# Nanobody side chains against a Marinomonas HTH protein

The target was a helix-turn-helix (HTH) domain-containing protein from Marinomonas. The site lay along a helical stretch bearing glutamines and leucines, with loop residues alongside.

Target sequence: MMSTENRPSIQRQQTILLLLALDGKVFSETLKLRFNVSDRIIYNDMIYLEKAGLLKRIDAGAIAVEACSESQEEK

Starting nanobody (VHH): QLQLVESGGGLVQAGGSLRLSCTASGSYGMAGWFRQGPGKEREFVAVIFASDGSTYYVDSVKGRFTISRDNAKNTLYLQMNSLKSEDTAVYYCAAVRSPRGIGFNYWGKGTRVTVSS

Backbone model:
């Protein structure tokens, strides 16, 4: 309860999601350099976000997930 | 479906201020502002995440622009201070309806901002 709302991993993951929303794709090497973190940290972010359904991993990074029925209507 | 309506654009002198508004007809995961200047590609300006209110900005507007949200009115704002001629653009409100999808798939029609030198 006393912990901050903006932990570094949350901020990093939100930035990844923003970049996916902007570009449709992100590259692991770009993210590693941008955040100045290890390959393992980016890998763990990608695993977490993919398990949450928020991206699809590819060899070089990740691409945006297409929603099944989002484009026209919302239930 | 999500509808977004912008307002607040206009003509302003360099160094001046302007506040844009965007009212949404439904919920979203993140929403923000993009702009397209004359002869330029559309560029990201600012975004706010609905989950925790975190904000992110393009470097060129940091310290000058502030994005905020009034949840009761389902309205987001862009306060633009210290305006420069380079800020002249049509400003669009856009949203992502997370978690069901990724992508700014919902767009307003835009509001024009002209900064005179």
């Amino acid at each position: 309860m006393m912990s901050t709302e903006n932990r570094p991993s949350i901020q990093r993951q939100q930035t990844i999601l923003l970049l996916l929303a902007l570009d449709g794709k992100v590259f692991s090497e770009t993210l590693k350099l941008r955040f100045n973190v290890s390959d393992r940290i980016i890998y763990n972010d990608m695993i977490y976000l993919e398990k949450a359904g928020l991206l699809k991993r590819i060899d070089a990074g990740a691409i945006a997930v297409e929603a099944c029925s989002e484009s026209q209507e919302e239930k | 479906q999500l509808q977004l309506v912008e307002s607040g654009g206009g003509l302003v002198q360099a160094g001046g201020s302007l506040r844009l508004s965007c009212t949404a007809s439904g919920s979203y995961g993140m929403a923000g502002w993009f702009r397209q200047g004359p002869g330029k590609e559309r560029e990201f300006v600012a975004v706010i995440f609905a989950s925790d209110g975190s904000t992110y900005y393009v470097d060129s507007v940091k310290g000058r622009f502030t994005i905020s949200r009034d949840n009761a009115k389902n309205t987001l704002y862009l306060q633009m201070n210290s305006l420069k001629s380079e800020d002249t653009a049509v400003y669009y409100c856009a949203a992502v309806r997370s978690p069901r999808g990724i992508g700014f798939n919902y767009w307003g029609k835009g509001t024009r901002v002209t900064v005179s030198s």

Every structure and binding verdict here was computed, not measured. Numbering runs sequentially along each chain rather than by an antibody scheme, and residues belong to the nanobody unless marked as the target's.

## The face against the helix

I flagged p.Met30Leu as probably far looser than the starting design. Met30, in CDR1, had rested against target Leu17 and Leu18, whereas the mutant could not be placed reliably. Leucine is also hydrophobic, so methionine's reach and flexibility may have been what mattered.

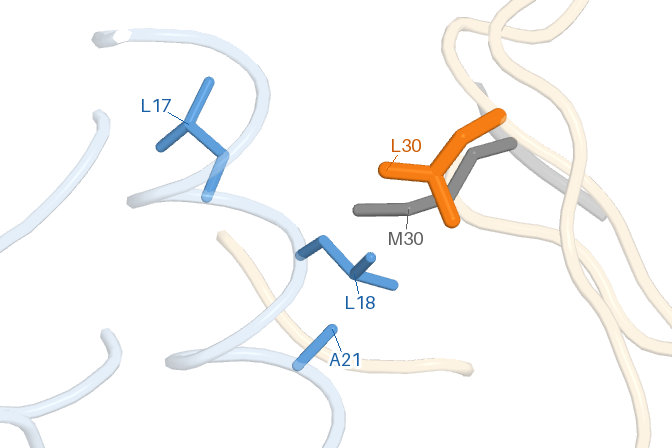
The p.Met30Leu change, with the old side chain gray, the new one orange, and target Leu17, Leu18 and Ala21 blue. In every panel, a dashed line is a polar contact in that particular model; the text follows the consensus of the predictions, so the two can differ.

For p.Tyr56Leu, p.Ile102Phe and p.Tyr106Asn together, the computed verdict was detrimental. Tyr56, beside CDR2, had leaned on and hydrogen-bonded to target Gln14. In CDR3, Ile102 had met target Ala64, and Tyr106 had bonded to the backbone of target Glu70. No dependable complex emerged to show which change hurt.

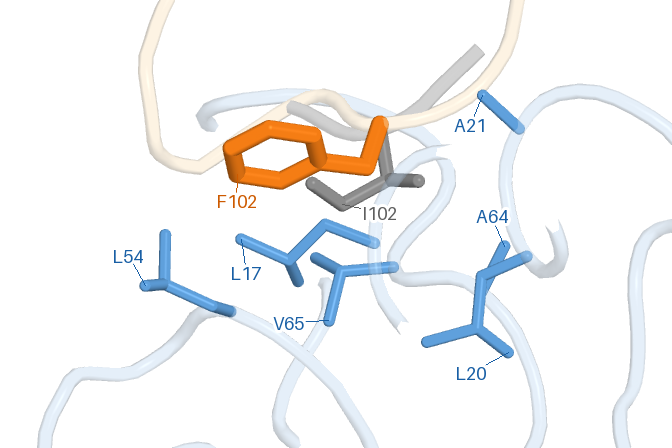
The p.Ile102Phe change with target Leu20, Leu54 and Ala64.

The predicted effect of p.Ser51Ile on binding was positive, and this mutant became the incumbent. Ser51, in CDR2, had only grazed target Gln14, and isoleucine made no lasting contact, so the contacts did not explain the gain.

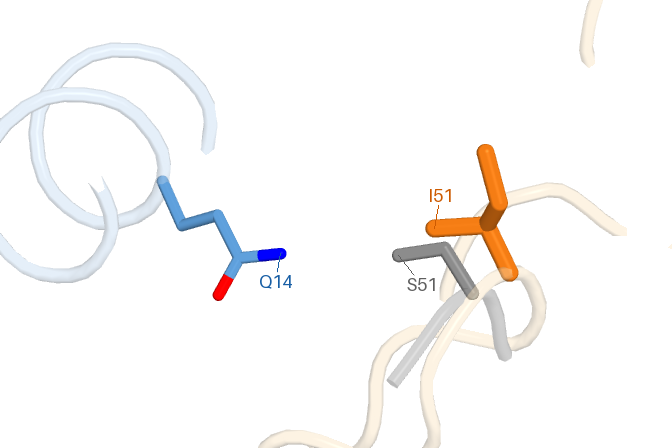
The p.Ser51Ile change with target Gln14.

For p.Tyr56Thr, the model expected binding to fall sharply. Tyrosine had offered target Gln14 both a packing surface and a hydrogen bond, and without it the binding mode became uncertain. Threonine retains a hydroxyl but was probably too short to do both jobs.

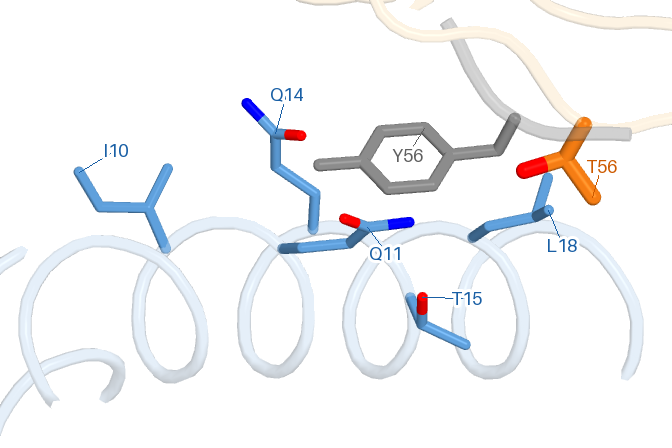
The p.Tyr56Thr change with target Gln11, Gln14 and Leu18.

The p.Phe104Ile mutant was predicted to bind far worse. Phe104, in CDR3, had covered target Leu18, Ala21 and Leu22, while isoleucine gave no convincing complex. A smaller, branched side chain presumably could not span that hydrophobic patch as the ring had.

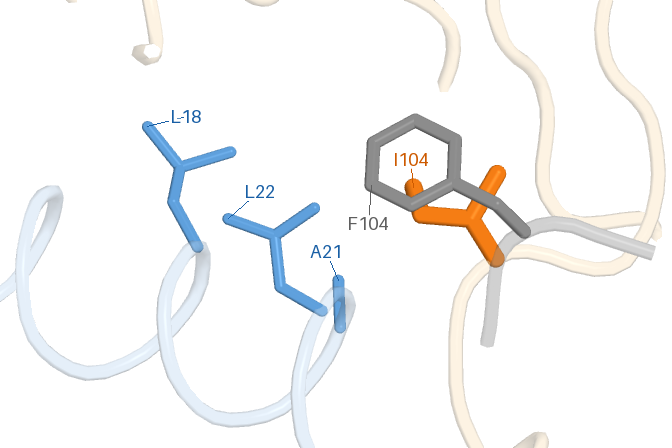
The p.Phe104Ile change with target Leu18, Ala21 and Leu22.

The combination of p.Met30Ser, p.Phe49Ser and p.Gly103Phe was flagged as probably much looser than the incumbent. Met30 and CDR2's Phe49 had both lain against target Leu17, and Gly103 had skimmed target Ala21. The mutant's placement was unreliable. Lost hydrophobic surface, crowding at position 103, or both could have been responsible.

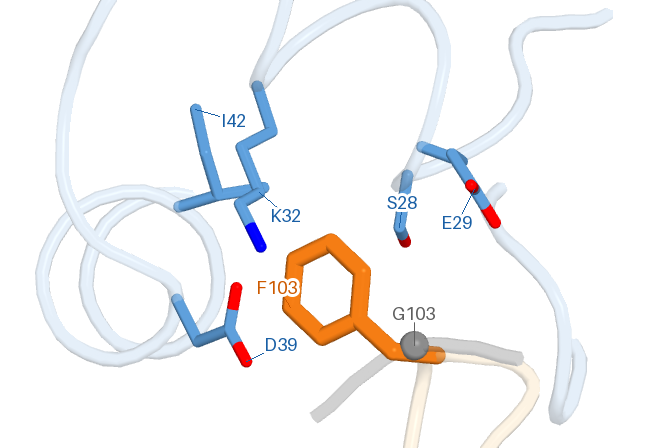
The p.Gly103Phe change, with the old binder laid onto the new pose, and target Glu29, Lys32 and Ile42.

The modelled verdict on p.Tyr56Asn was detrimental. Asparagine settled against target Leu18 but lost both of tyrosine's interactions with target Gln14. The penalty was milder than with threonine, though it again suggested that a small polar group could not replace the ring.

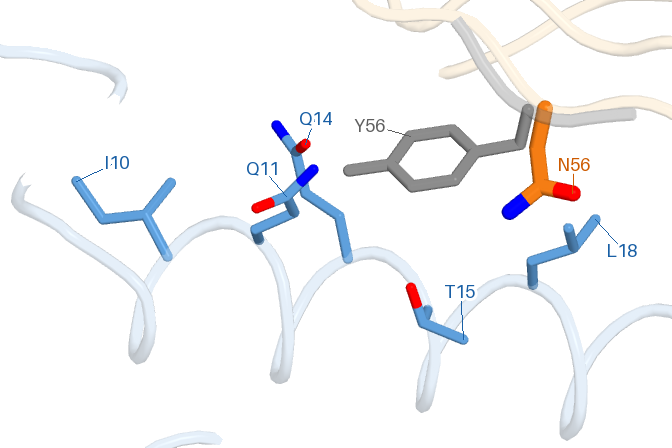
The p.Tyr56Asn change with target Gln14, Thr15 and Leu18.

The joint effect of p.Val47Met, p.Phe49His and p.Asp52Leu was predicted to be strongly negative. Val47, just before CDR2, had touched target Leu18, Phe49 had covered target Gln14 and Leu17, and Asp52 had hydrogen-bonded to that glutamine. Leucine's side chain cannot make such a bond, but with three changes and no trustworthy complex, the cause stayed open.

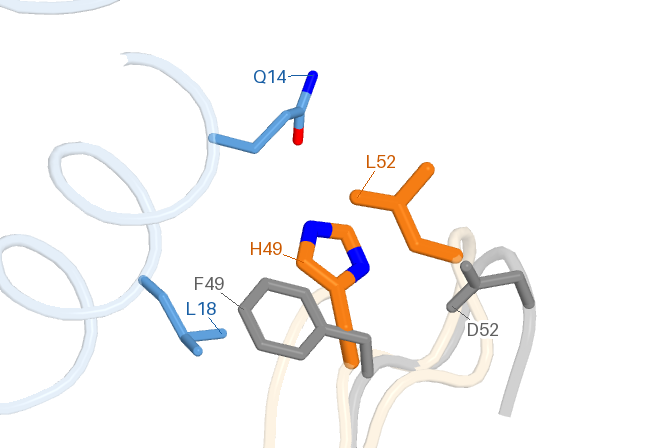
The p.Asp52Leu and p.Phe49His changes, with the old binder laid onto the new pose, and target Gln14 and Leu18.

With p.Phe49Tyr, p.Ser54Glu and p.Ile102Gly, binding was expected to drop steeply. Ser54 had hydrogen-bonded to target Gln14, which Phe49 also contacted, while Ile102 had brushed target Val65 and Glu66. No clear binding mode remained. Larger polar groups may have crowded the glutamine, or glycine may have slackened CDR3.

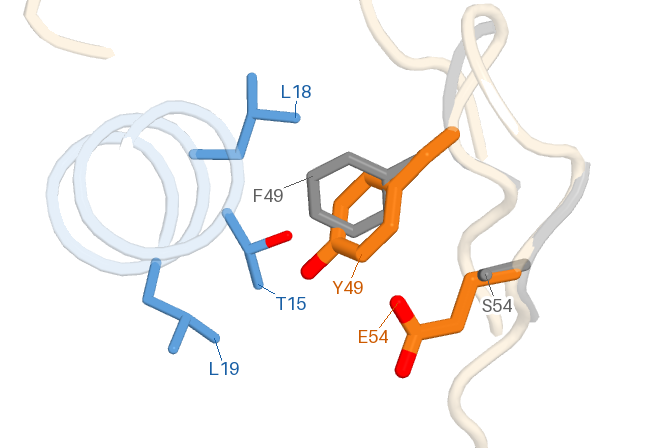
The p.Phe49Tyr and p.Ser54Glu changes, with the old binder laid onto the new pose, and target Thr15, Leu18 and Leu19.

## The loops around the rim

I flagged p.Gly29Phe, p.Asp52Asn and p.Gly101Arg together as probably tighter, and all three were carried forward. Phe29 reached target Leu17 where glycine had made no regular contact, and Asn52 kept the bond to target Gln14. Position 101 went from skimming target Val65 to resting on target Ala67. The nanobody also shifted, bringing Pro99 against target Leu54. Extra buried surface plausibly helped, though no single change could be credited.

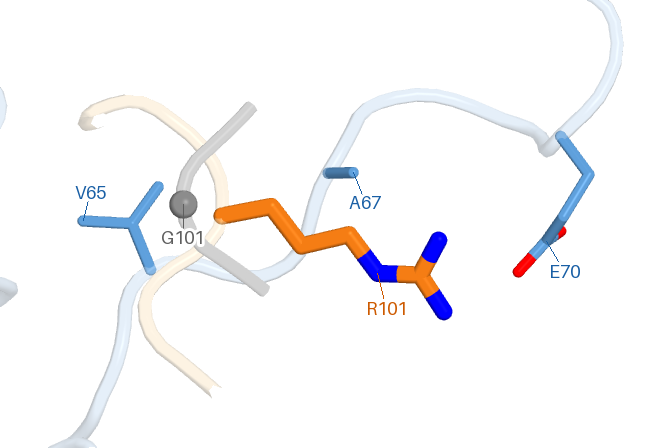
The p.Gly101Arg change with target Val65, Ala67 and Glu70.

The computed verdict on p.Ser98Lys was inconsequential, so the incumbent stayed. Neither side chain engaged the target consistently from this CDR3 position, which apparently left the added charge without a partner.

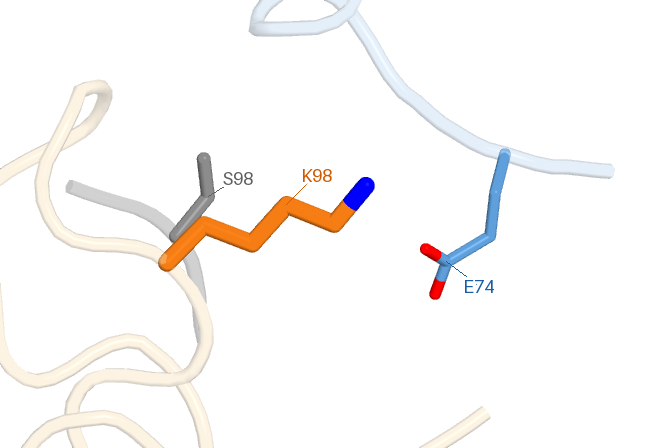
The p.Ser98Lys change with target Glu74.

The predicted effect of p.Phe49Gln, p.Tyr56Gln and p.Arg101Val was strongly negative. Both rings around target Gln14 were removed, along with the arginine that had met target Ala67, and the complex became uncertain. Glutamine can hydrogen-bond, but may have been a poor substitute for flat aromatic surface.

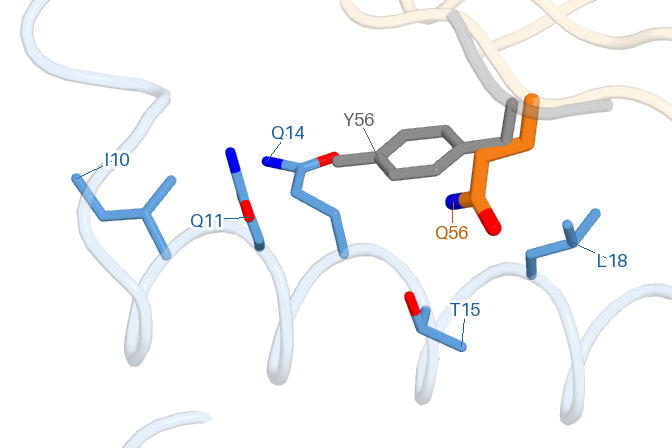
The p.Tyr56Gln change with target Gln11, Gln14 and Leu18.

For p.Ser98Ile, the model expected binding to hold, and the incumbent was retained. Like serine and lysine, isoleucine found no stable partner on the target.

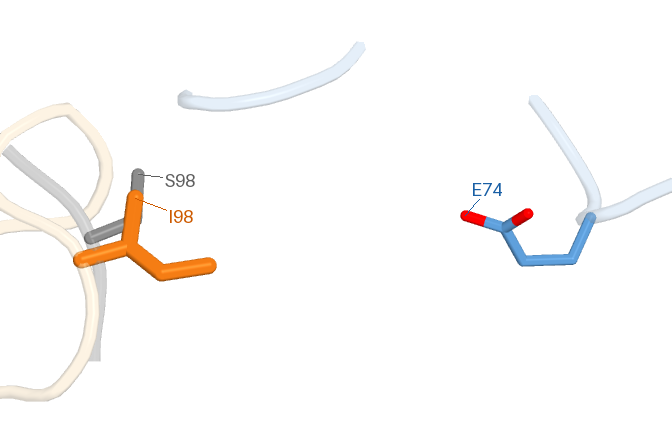
The p.Ser98Ile change with target Glu74.

The p.Gly103Ser mutant was predicted to bind better and became the incumbent. Serine only brushed target Ala21, as glycine had, while a hydrogen bond appeared elsewhere, between Ser54 and target Asn6. Serine may have stiffened CDR3, but the local contacts offered no explanation.

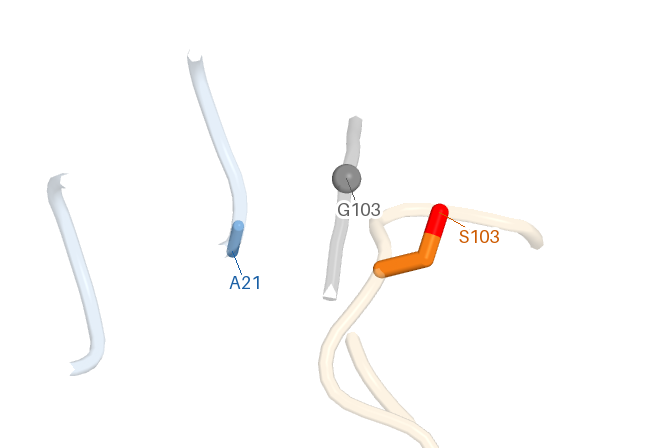
The p.Gly103Ser change with target Ala21.

Retried on this background, p.Ser98Ile was flagged as probably indistinguishable from the incumbent, which stayed. Position 98 still had no persistent contact. The bond from Ser54 to target Asn6 disappeared without evident cost, suggesting that it had contributed little.

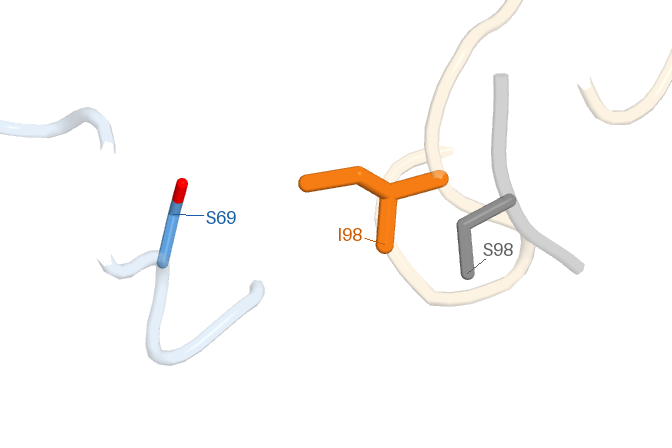
The p.Ser98Ile change with target Ser69.

## The leucine patch and the glutamine beside it

For p.Phe104Val, the modelled verdict was severely detrimental. The ring over target Leu18, Ala21 and Leu22 was gone, and the nanobody could not be positioned with confidence. Together with the isoleucine result, this implied that hydrophobicity alone was insufficient here.

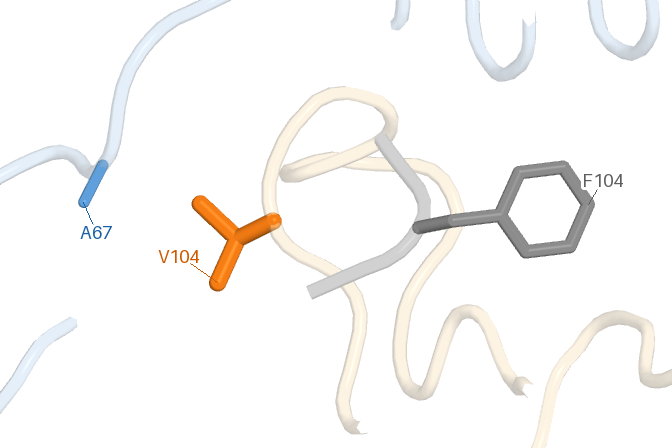
The p.Phe104Val change, with the old binder laid onto the new pose, and target Ala67.

The combined effect of p.Ser54Asn, p.Arg97Ala and p.Ser98Ile was predicted to be positive, and all three were kept. Asn54 preserved the hydrogen bond to target Gln14 but not the one to target Asn6. Positions 97 and 98 had no regular contacts before or after. Two amides can pair well, and p.Ser98Ile alone had been neutral, but the source of the gain was not isolated.

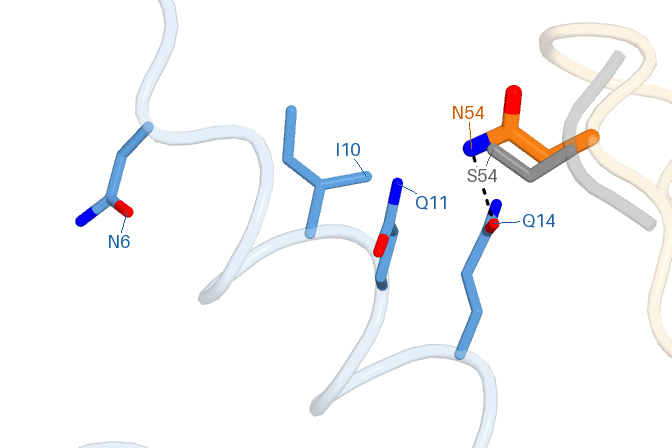
The p.Ser54Asn change with target Asn6, Gln11 and Gln14.

For p.Asn52Tyr, p.Tyr56Met and p.Arg101His, the model expected binding to fall a long way. Tyr52 lay against target Glu5, Met56 lay along target Gln14, Thr15 and Leu18, and position 101 remained peripheral. The hydrogen bonds from positions 52, 54 and 56 to target Gln14 all vanished, probably leaving its amide poorly satisfied. Phe29 also lost target Leu54, and Phe49 lost target Leu17.

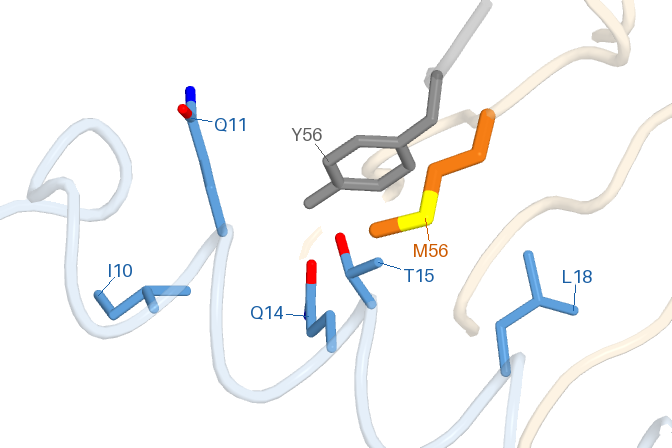
The p.Tyr56Met change with target Gln14, Thr15 and Leu18.

The mutant carrying p.Phe29Trp, p.Val47Ile and p.Ile102Trp was predicted to bind far worse. Trp102 kept isoleucine's contacts with target Leu20, Ala21 and Leu54, and added packing and a backbone hydrogen bond at target Leu17. However, positions 29 and 30 both lost that leucine. Ile47 still met target Leu18, while Ile51 and Asn52 picked up the target's N-terminal segment. The added bulk may have displaced better-fitting contacts.

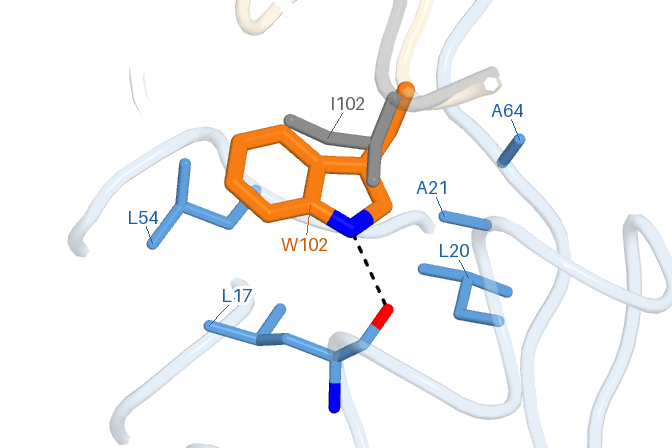
The p.Ile102Trp change with target Leu17, Leu20, Ala21 and Leu54.

## The whole interface

The best design carried p.Gly29Phe, p.Ser51Ile, p.Asp52Asn, p.Ser54Asn, p.Arg97Ala, p.Ser98Ile, p.Gly101Arg and p.Gly103Ser. It was predicted to bind far better than the start, with a confidently modelled interface.

Final sequence: QLQLVESGGGLVQAGGSLRLSCTASGSYFMAGWFRQGPGKEREFVAVIFAINGNTYYVDSVKGRFTISRDNAKNTLYLQMNSLKSEDTAVYYCAAVAIPRRISFNYWGKGTRVTVSS

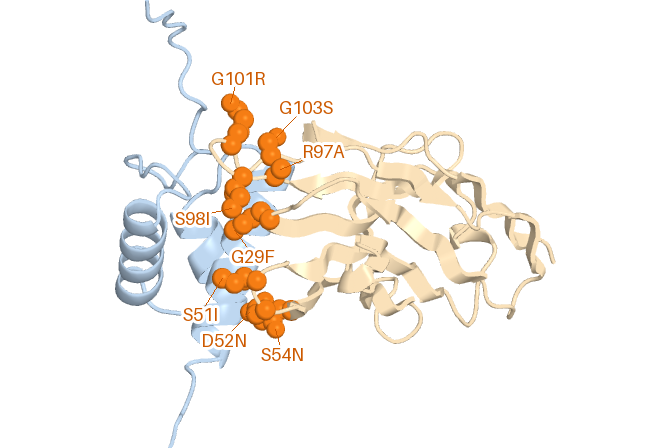
The final complex, with the target pale blue, the binder pale orange, and side chains that differ from the start as orange spheres.

The predictions favored a closely fitted hydrophobic cover for target Leu17, Leu18, Ala21 and Leu22. Flexible Met30 and aromatic Phe104 had the clearest support from single changes. Phe29, Val47, Phe49 and the untested framework residues Phe34 and Phe44 completed the cover, and Ile102 extended it to target Leu20 and Leu54.

At target Gln14, they favored compact hydrogen-bonding side chains at 52 and 54, a ring at 49, and tyrosine at 56 for both packing and bonding. Position 98 tolerated charged and hydrophobic residues alike, and serine was preferred to glycine at 103.

The predictions argued against leucine at 30, smaller aliphatic residues at 104 and small polar residues at 56. Less certainly, because those changes came in groups, they also argued against stripping target Gln14 of its hydrogen-bond partners or enlarging positions 29 and 102 to tryptophan.